# A helical minibinder on the RutC family protein YjgH

The surface this binder covered on YjgH, a RutC family protein from Occultella, was built from helices and their neighbouring loops. It mixed small nonpolar side chains with many charged ones, most of them acidic. All structures and binding outcomes here came from computational prediction, and none was measured in an experiment.

Target sequence, possibly one domain of the protein: MTSSAAPVPLTPPGANSGLPLSFGMLSRDRSGATVHVSGMVGYQRGTGQLVGPGLEEQARTTFDNVVAVLAEAGLDLDHVVQVRIYLADIVRDFAAFNAVYREYFTGPVFPARTAIGVTLADPALLVEVDAVARLGG

Starting binder, 94 residues: SREELREMLRRFRRAIERLERAAARGRLSENDAIKVKYDIILYRKVLEILEANADGGGVEQKRRLAEIFARKAERIARAIERGEKSLDAAYRAP

Modelled complex:
Amino acid sequence: MTSSAAPVPLTPPGANSGLPLSFGMLSRDRSGATVHVSGMVGYQRGTGQLVGPGLEEQARTTFDNVVAVLAEAGLDLDHVVQVRIYLADIVRDFAAFNAVYREYFTGPVFPARTAIGVTLADPALLVEVDAVARLGG
Amino acid sequence: SREELREMLRRFRRAIERLERAAARGRLSENDAIKVKYDIILYRKVLEILEANADGGGVEQKRRLAEIFARKAERIARAIERGEKSLDAAYRAP
């Protein structure tokens, strides 16, 4: 069996974007496996509708969507080594976002993290998160 | 503790089962029925991963993740059992 086979796309149940992206990509090599999780936002699986206008509800749904991609590879948040956070209004929303973040990432070892303010593609979106996860690392 | 993790996993399993029963008996809008269907699939997959890894590290993180999803499942199940017209509030709660 070759250990360097082409990366495998990961698609959680009910996920559908119609855009030229995979929700996640699983890569294998001699040292283990890596999952790259595409930027997730607060869209409900199944309906594709934004969960609501609030930062906290969007952040929770965003993290649930990250968990859903990881689960397709048999991984969970323990495997996450890097998180990148994109906030539409970081000055207003950083404290509320961090409160939700701590519900999902409890330590004692936290992933590498970047949080920055950006303009997101849909003005109703308040947060987007991507992640990298490793099995073996 | 690992005992607390295992207890939370049992709670999560019971919460999923409760949600499944509620969804089967409740009158849900088409959109709410779709949301619940895909959440049950996700919750069962998350439970499977956590049970398979219960003896490994990250005990507190796994316990908290199980608790988050158990509480979501319980909250949604209660909303359905009460006959709420919409599940929006249950999905938005912390």

The binder met this surface mainly with helices 2 and 3. In each round, a script made one or two replacements in the binder, starting from the running best.

## The target's R45 loop and A68

Round 1 combined Y38L and D39E in helix 2. Y38 had rested on the target's P13, G14 and G46, while D39 formed a salt bridge with target R45. Here the pair lowered predicted binding sharply, and the starting design stayed. The variant could not be placed reliably on the target. Leucine lacks a broad ring and glutamate carries its charge farther out, so either could have spoiled the fit.

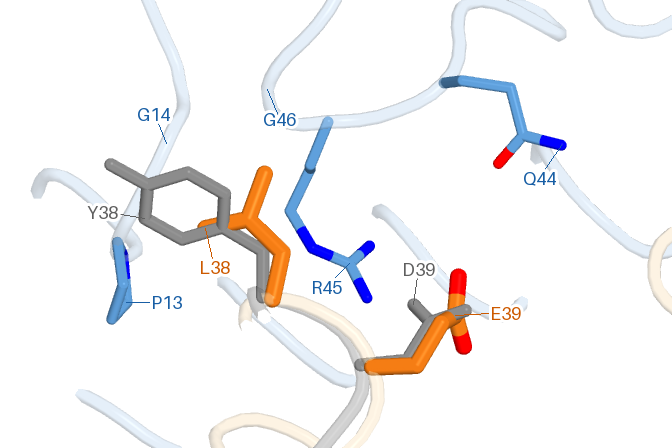
Y38L and D39E overlaid on the earlier pose, with old side chains gray, new ones orange, and target P13, G14, Q44, R45 and G46 blue. Throughout, dashed lines are the polar contacts of just the one model drawn; the text counts only contacts that most of the models share.

Round 2 paired L42S in helix 2 with E60H in helix 3. L42 had packed against target R45 and A68, whereas E60 only grazed target T106. Predicted binding deteriorated badly, and both replacements were dropped. No convincing complex emerged. Serine probably left a nonpolar patch uncovered, though an effect of the histidine could not be excluded.

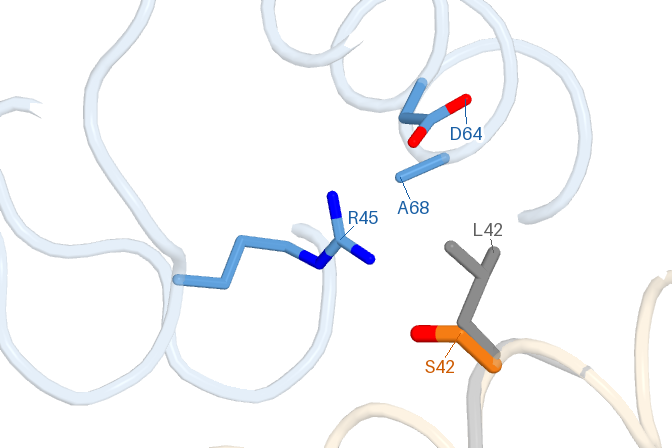
L42S overlaid on the earlier pose, beside target R45, D64 and A68.

Round 3 tried L42Y alone, at the same contact with target R45 and A68. Binding dropped steeply, according to the model, and leucine stayed. The binder's placement was again uncertain. A rigid ring with a polar tip may have been unable to fit where the branched leucine sat.

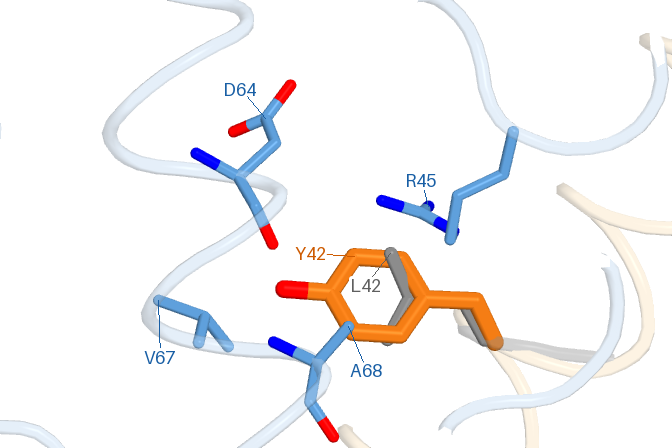
L42Y overlaid on the earlier pose, among target R45, D64, V67 and A68.

## The target's Y104 and G74 regions

Round 4 made I68F in helix 3, where isoleucine had leaned on target E103 and Y104. The variant was predicted to outperform the running best and took its place. Phenylalanine touched the same residues, but contacts shifted elsewhere. Binder I34 reached target T47, and Y38 gained packing and a backbone hydrogen bond with target R45. Binder K35, Q61 and F69 lost touch with target T47, L77 and D64, respectively. The gain may have come from this resettling as much as from the ring.

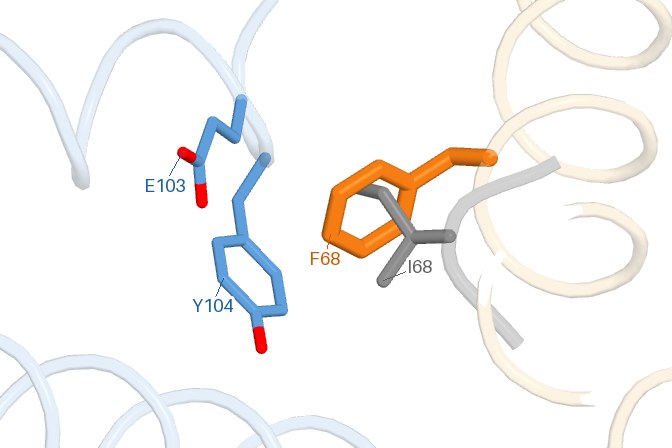
I68F against target E103 and Y104.

Round 5 made F68L, replacing the ring that lay on target E103 and Y104. Under this replacement, modelled binding was far worse, so F68 stayed. No dependable binding geometry was found. Since isoleucine and phenylalanine had both served here, shape seemed to matter beyond hydrophobicity, but the contacts did not explain the result.

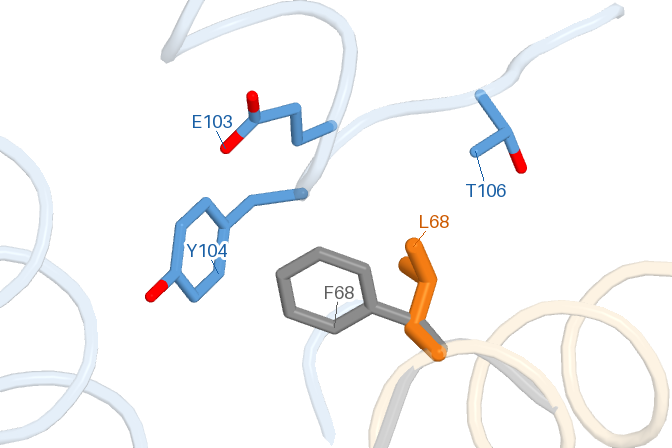
F68L overlaid on the earlier pose, near target E103, Y104 and T106.

Round 6 brought N53R in helix 2 and E81A in helix 3. N53 had only brushed target G74 and D76, and E81 had no lasting contact with the target. With both in place, the design was expected to outdo the running best, and both were carried forward. R53 hydrogen-bonded to the backbone of target G74 and lay against target H79, while A81 remained out of contact. Arginine's reach offered a plausible explanation, although this round could not separate the two replacements.

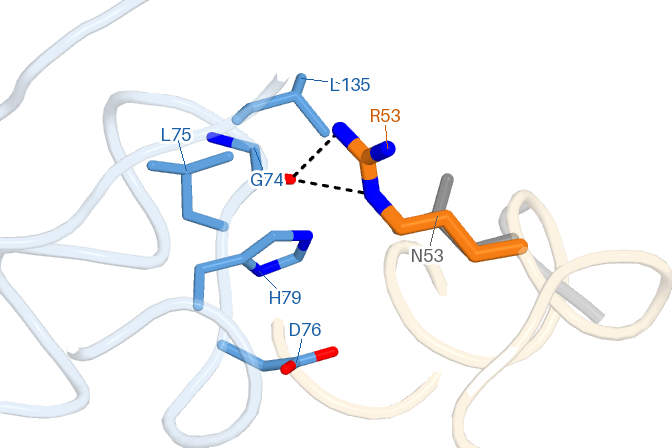
N53R beside target G74, L75, D76, H79 and L135.

## The target helix from D64 to E72 and its adjoining loops

Round 7 combined K35R and L42H in helix 2. K35 had touched target Q44, and L42 by then sat among target R45, D64, V67 and A68. Here predicted binding fell a long way, and neither replacement was kept. The model found no trustworthy arrangement of the two proteins. Earlier results at position 42 cast suspicion on the polar histidine ring, without proving it responsible.

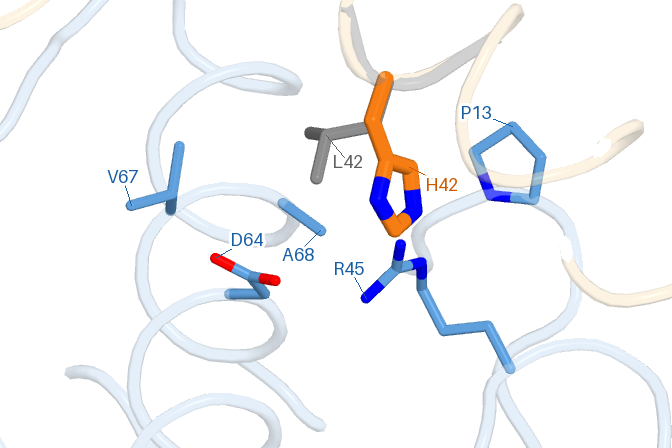
L42H overlaid on the earlier pose, with target P13, R45, D64, V67 and A68.

Round 8 made L42F alone, in the same niche between target R45, D64, V67 and A68. Modelled binding deteriorated severely, and leucine was retained. Once more there was no reliable complex. Phenylalanine is thoroughly nonpolar, so polarity alone could not account for the results here. The niche probably required something close to leucine's size and shape.

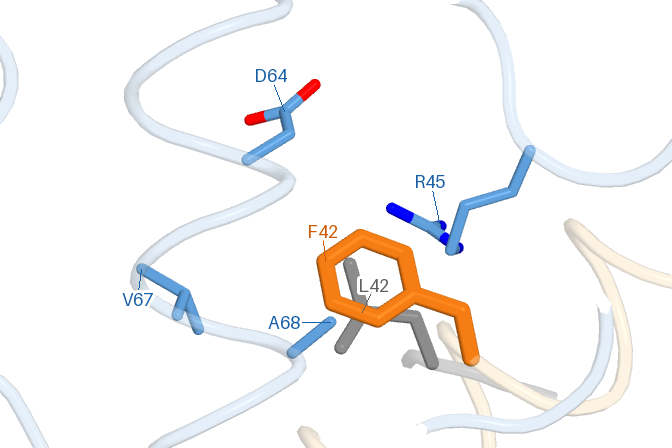
L42F among target R45, D64, V67 and A68.

Round 9 tried Q61V in helix 3. The glutamine had packed on target D78 and G107 and hydrogen-bonded to the G107 backbone. Binding dropped heavily in the prediction, so Q61 stayed. Valine kept only the D78 contact. Its short side chain cannot form hydrogen bonds, which likely released the target loop, and it is also less comfortable in a helix.

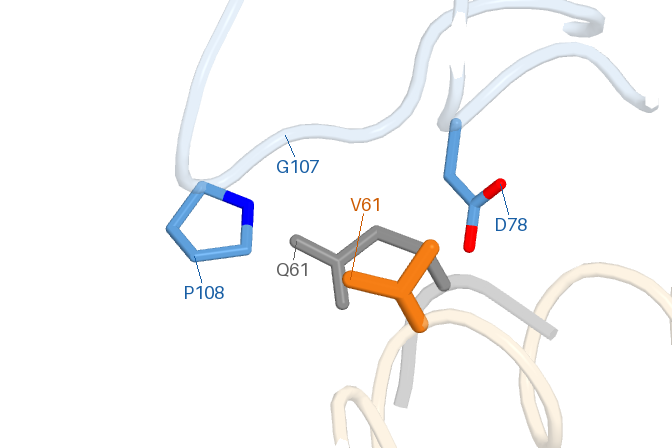
Q61V near target D78, G107 and P108.

Round 10 made F69Y in helix 3, where phenylalanine had rested on target V67. The variant roughly matched the running best in predicted binding and was not adopted. Tyrosine kept V67 and added packing and a hydrogen bond with target D64. That bond may only have repaid the cost of stripping water from the hydroxyl and carboxylate.

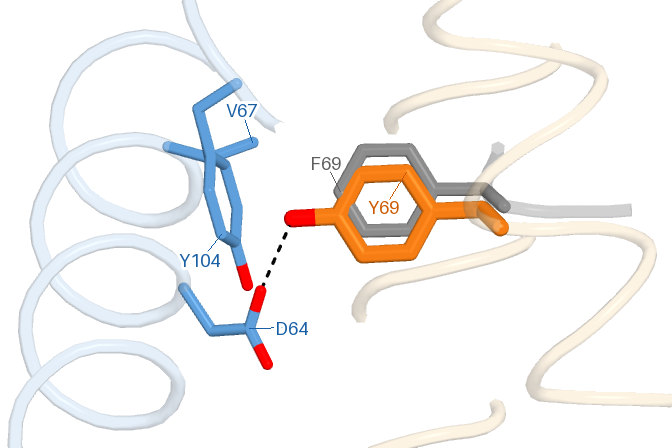
F69Y with target D64, V67 and Y104.

Round 11 made R53S, replacing the arginine that reached the target's G74 backbone and H79. Under this replacement, computed binding was worse, and R53 stayed. Serine made no persistent contact, and a new one between binder L65 and target L77 did not make up the difference. This supported the inference that arginine's reach had contributed in round 6.

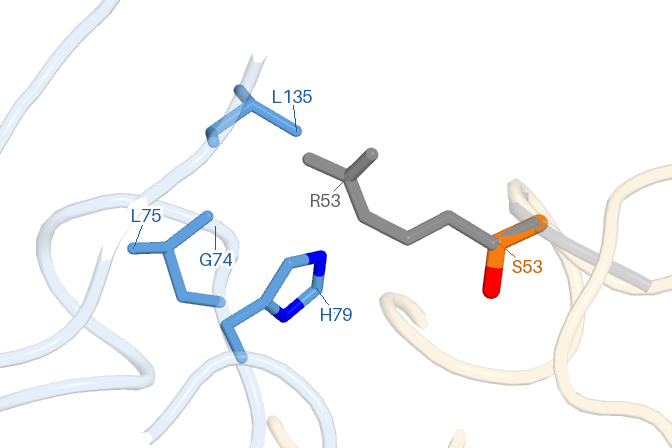
R53S near target G74, L75, H79 and L135.

Round 12 combined K45R and R53I in helix 2. Binder K45 had packed on target A71 and formed a salt bridge with target E72, while R53 held G74 and H79. With these replacements, the running best was expected to remain by far the better binder, and it was kept. The new arginine at 45 hydrogen-bonded to the A71 backbone but lost the salt bridge, and I53 scarcely reached target D76. Binder L65 gained D76, I49 lost target L75, and D39 came close to the like-charged target D64. The lost polar contacts and this repulsion probably all hurt, in unknown proportions.

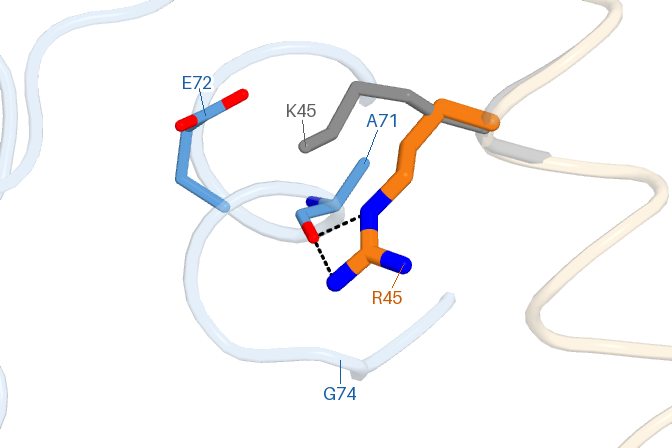
K45R beside target A71, E72 and G74.

## The target's P13 and Q44 loops, and Y104

Round 13 made Y38F, where tyrosine had covered target P13, G14, R45 and G46. Here the replacement lowered predicted binding, and Y38 stayed. Phenylalanine covered the same residues, so the contacts did not reveal why the missing hydroxyl mattered.

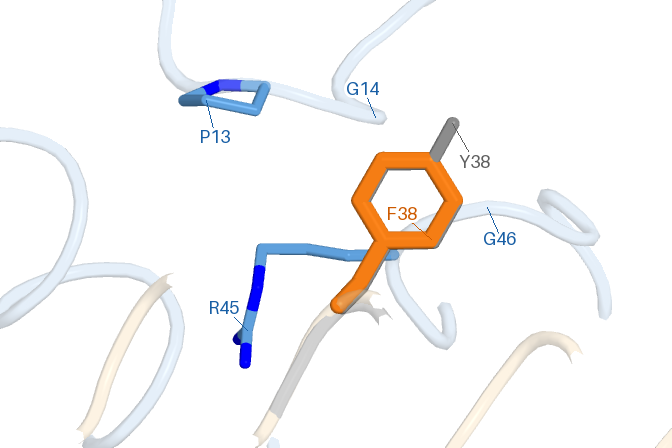
Y38F against target P13, G14, R45 and G46.

Round 14 made K35R alone, at the lysine that touched target Q44. Predicted binding improved, and this design became the running best. Arginine kept the packing and added a hydrogen bond to Q44, probably because its guanidinium group offers more ways to meet the glutamine amide. The result also pointed to L42H as the likely cause of the loss in round 7.

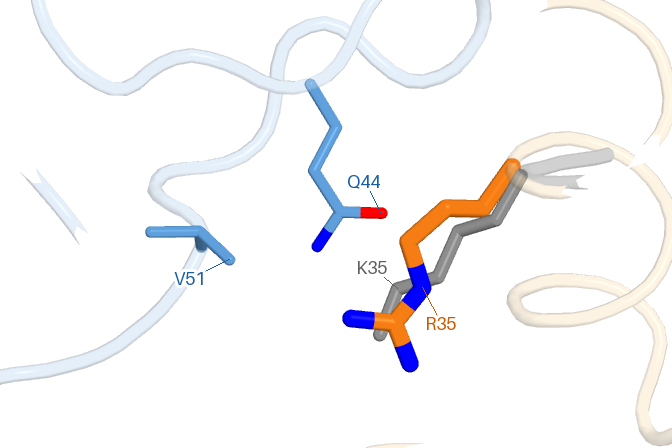
K35R beside target Q44 and V51.

Round 15 tried Y38I. The tyrosine had lain across target P13, G14, R45 and G46, with a backbone hydrogen bond to R45. Binding plunged, according to the model, and the replacement was discarded. The complex could no longer be modelled with confidence. Glycine-containing loops expose flat stretches of backbone, which a ring probably covered better than a branched aliphatic side chain could.

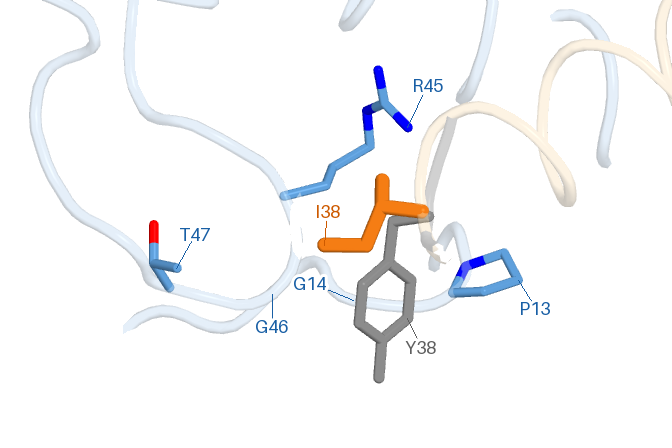
Y38I overlaid on the earlier pose, with target P13, G14, R45, G46 and T47.

Round 16 made I41K in helix 2, where isoleucine had packed on target P13. The variant was predicted to underperform the running best by a wide margin, so I41 stayed. Lysine hardly met the proline, and binder K45, one turn along, lost its salt bridge to target E72. A flexible, charged side chain was probably a poor cover for proline and may also have repelled K45.

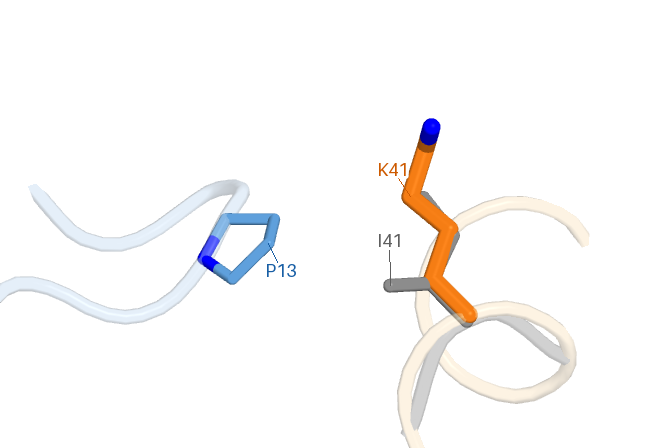
I41K next to target P13.

Round 17 paired Y38F with P94T at the binder's C-terminus. Y38 had held its place on target P13, G14, R45 and G46, and P94 had lightly touched target R60 and E103. Under the pair, modelled binding was much worse, and neither was kept. F38 preserved tyrosine's contacts, including the backbone hydrogen bond, while T94 hydrogen-bonded to target R60 and packed on E103. Y38F had already been unfavorable alone, but the contacts did not explain this larger loss.

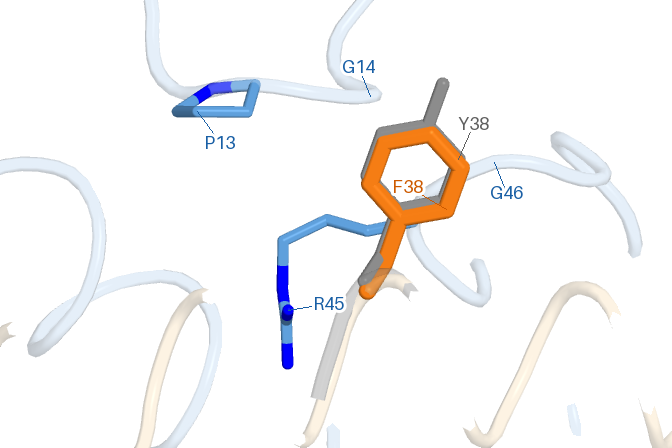
Y38F over target P13, G14, R45 and G46.

Round 18 made F68I, returning isoleucine to the position where phenylalanine lay on target E103 and Y104. With this replacement, the running best was predicted to be outperformed, and the variant succeeded it. I68 touched only Y104. Binder L50, E60 and Q61 gained contacts with target D76, T106 and L77, respectively. Binder L42 lost target V67, I49 lost target L75, and R92 lost a backbone hydrogen bond to target R60. The reversal of round 4 suggested that the preference here depended on the rest of the binder, which had since acquired R35, R53 and A81, though the contacts gave no clear cause.

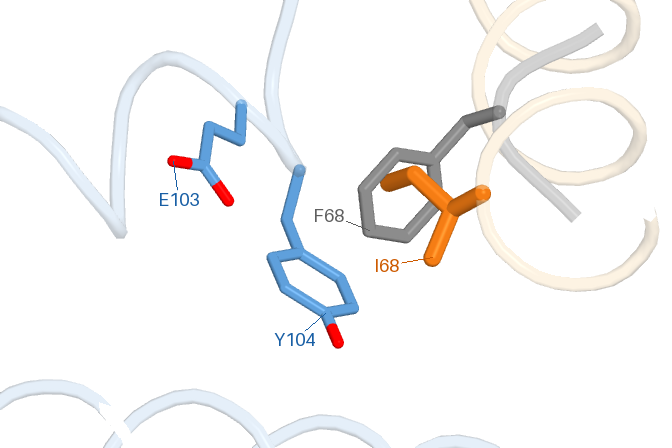
F68I against target E103 and Y104.

## What the target favored

The design from round 18 was the best overall. It differed from the start by K35R, N53R and E81A, had a confidently modelled interface, and was predicted to bind far better.

Final binder: SREELREMLRRFRRAIERLERAAARGRLSENDAIRVKYDIILYRKVLEILEARADGGGVEQKRRLAEIFARKAERIARAIARGEKSLDAAYRAP

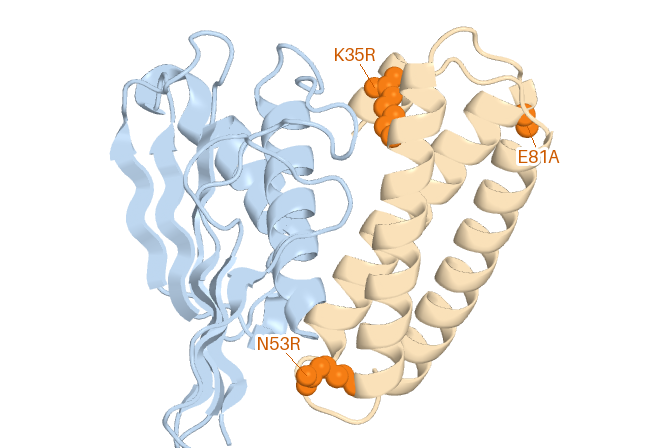
The whole final complex, with the target pale blue, the binder pale orange and side chains that differ from the start shown as orange spheres.

The predictions favored a closely fitted core on binder helix 2: tyrosine at 38 over the target's P13 and R45 loops, isoleucine at 41 on P13, and leucine at 42 between target R45 and A68. On helix 3, position 68 accepted isoleucine or phenylalanine against target Y104, depending on context, and position 69 accepted phenylalanine or tyrosine on target V67.

Around that core, they favored long polar side chains: arginine at 35 for target Q44, arginine at 53 for the target's G74 backbone and H79, and glutamine at 61 for the loop backbone around target T106. The final model also held salt bridges from binder D39 to target R45, K45 to target E72, K62 to target D76 and D78, and K72 to target D64, although none of these binder residues was changed on its own.

The predictions argued against rings at 42, and probably serine too, as well as any loss of tyrosine at 38, lysine at 41, leucine at 68, and short side chains at 53 or 61. An added hydrogen bond did not by itself promise better predicted binding, and the designs that fared best kept the core residues of helix 2 while extending polar contacts at its edges.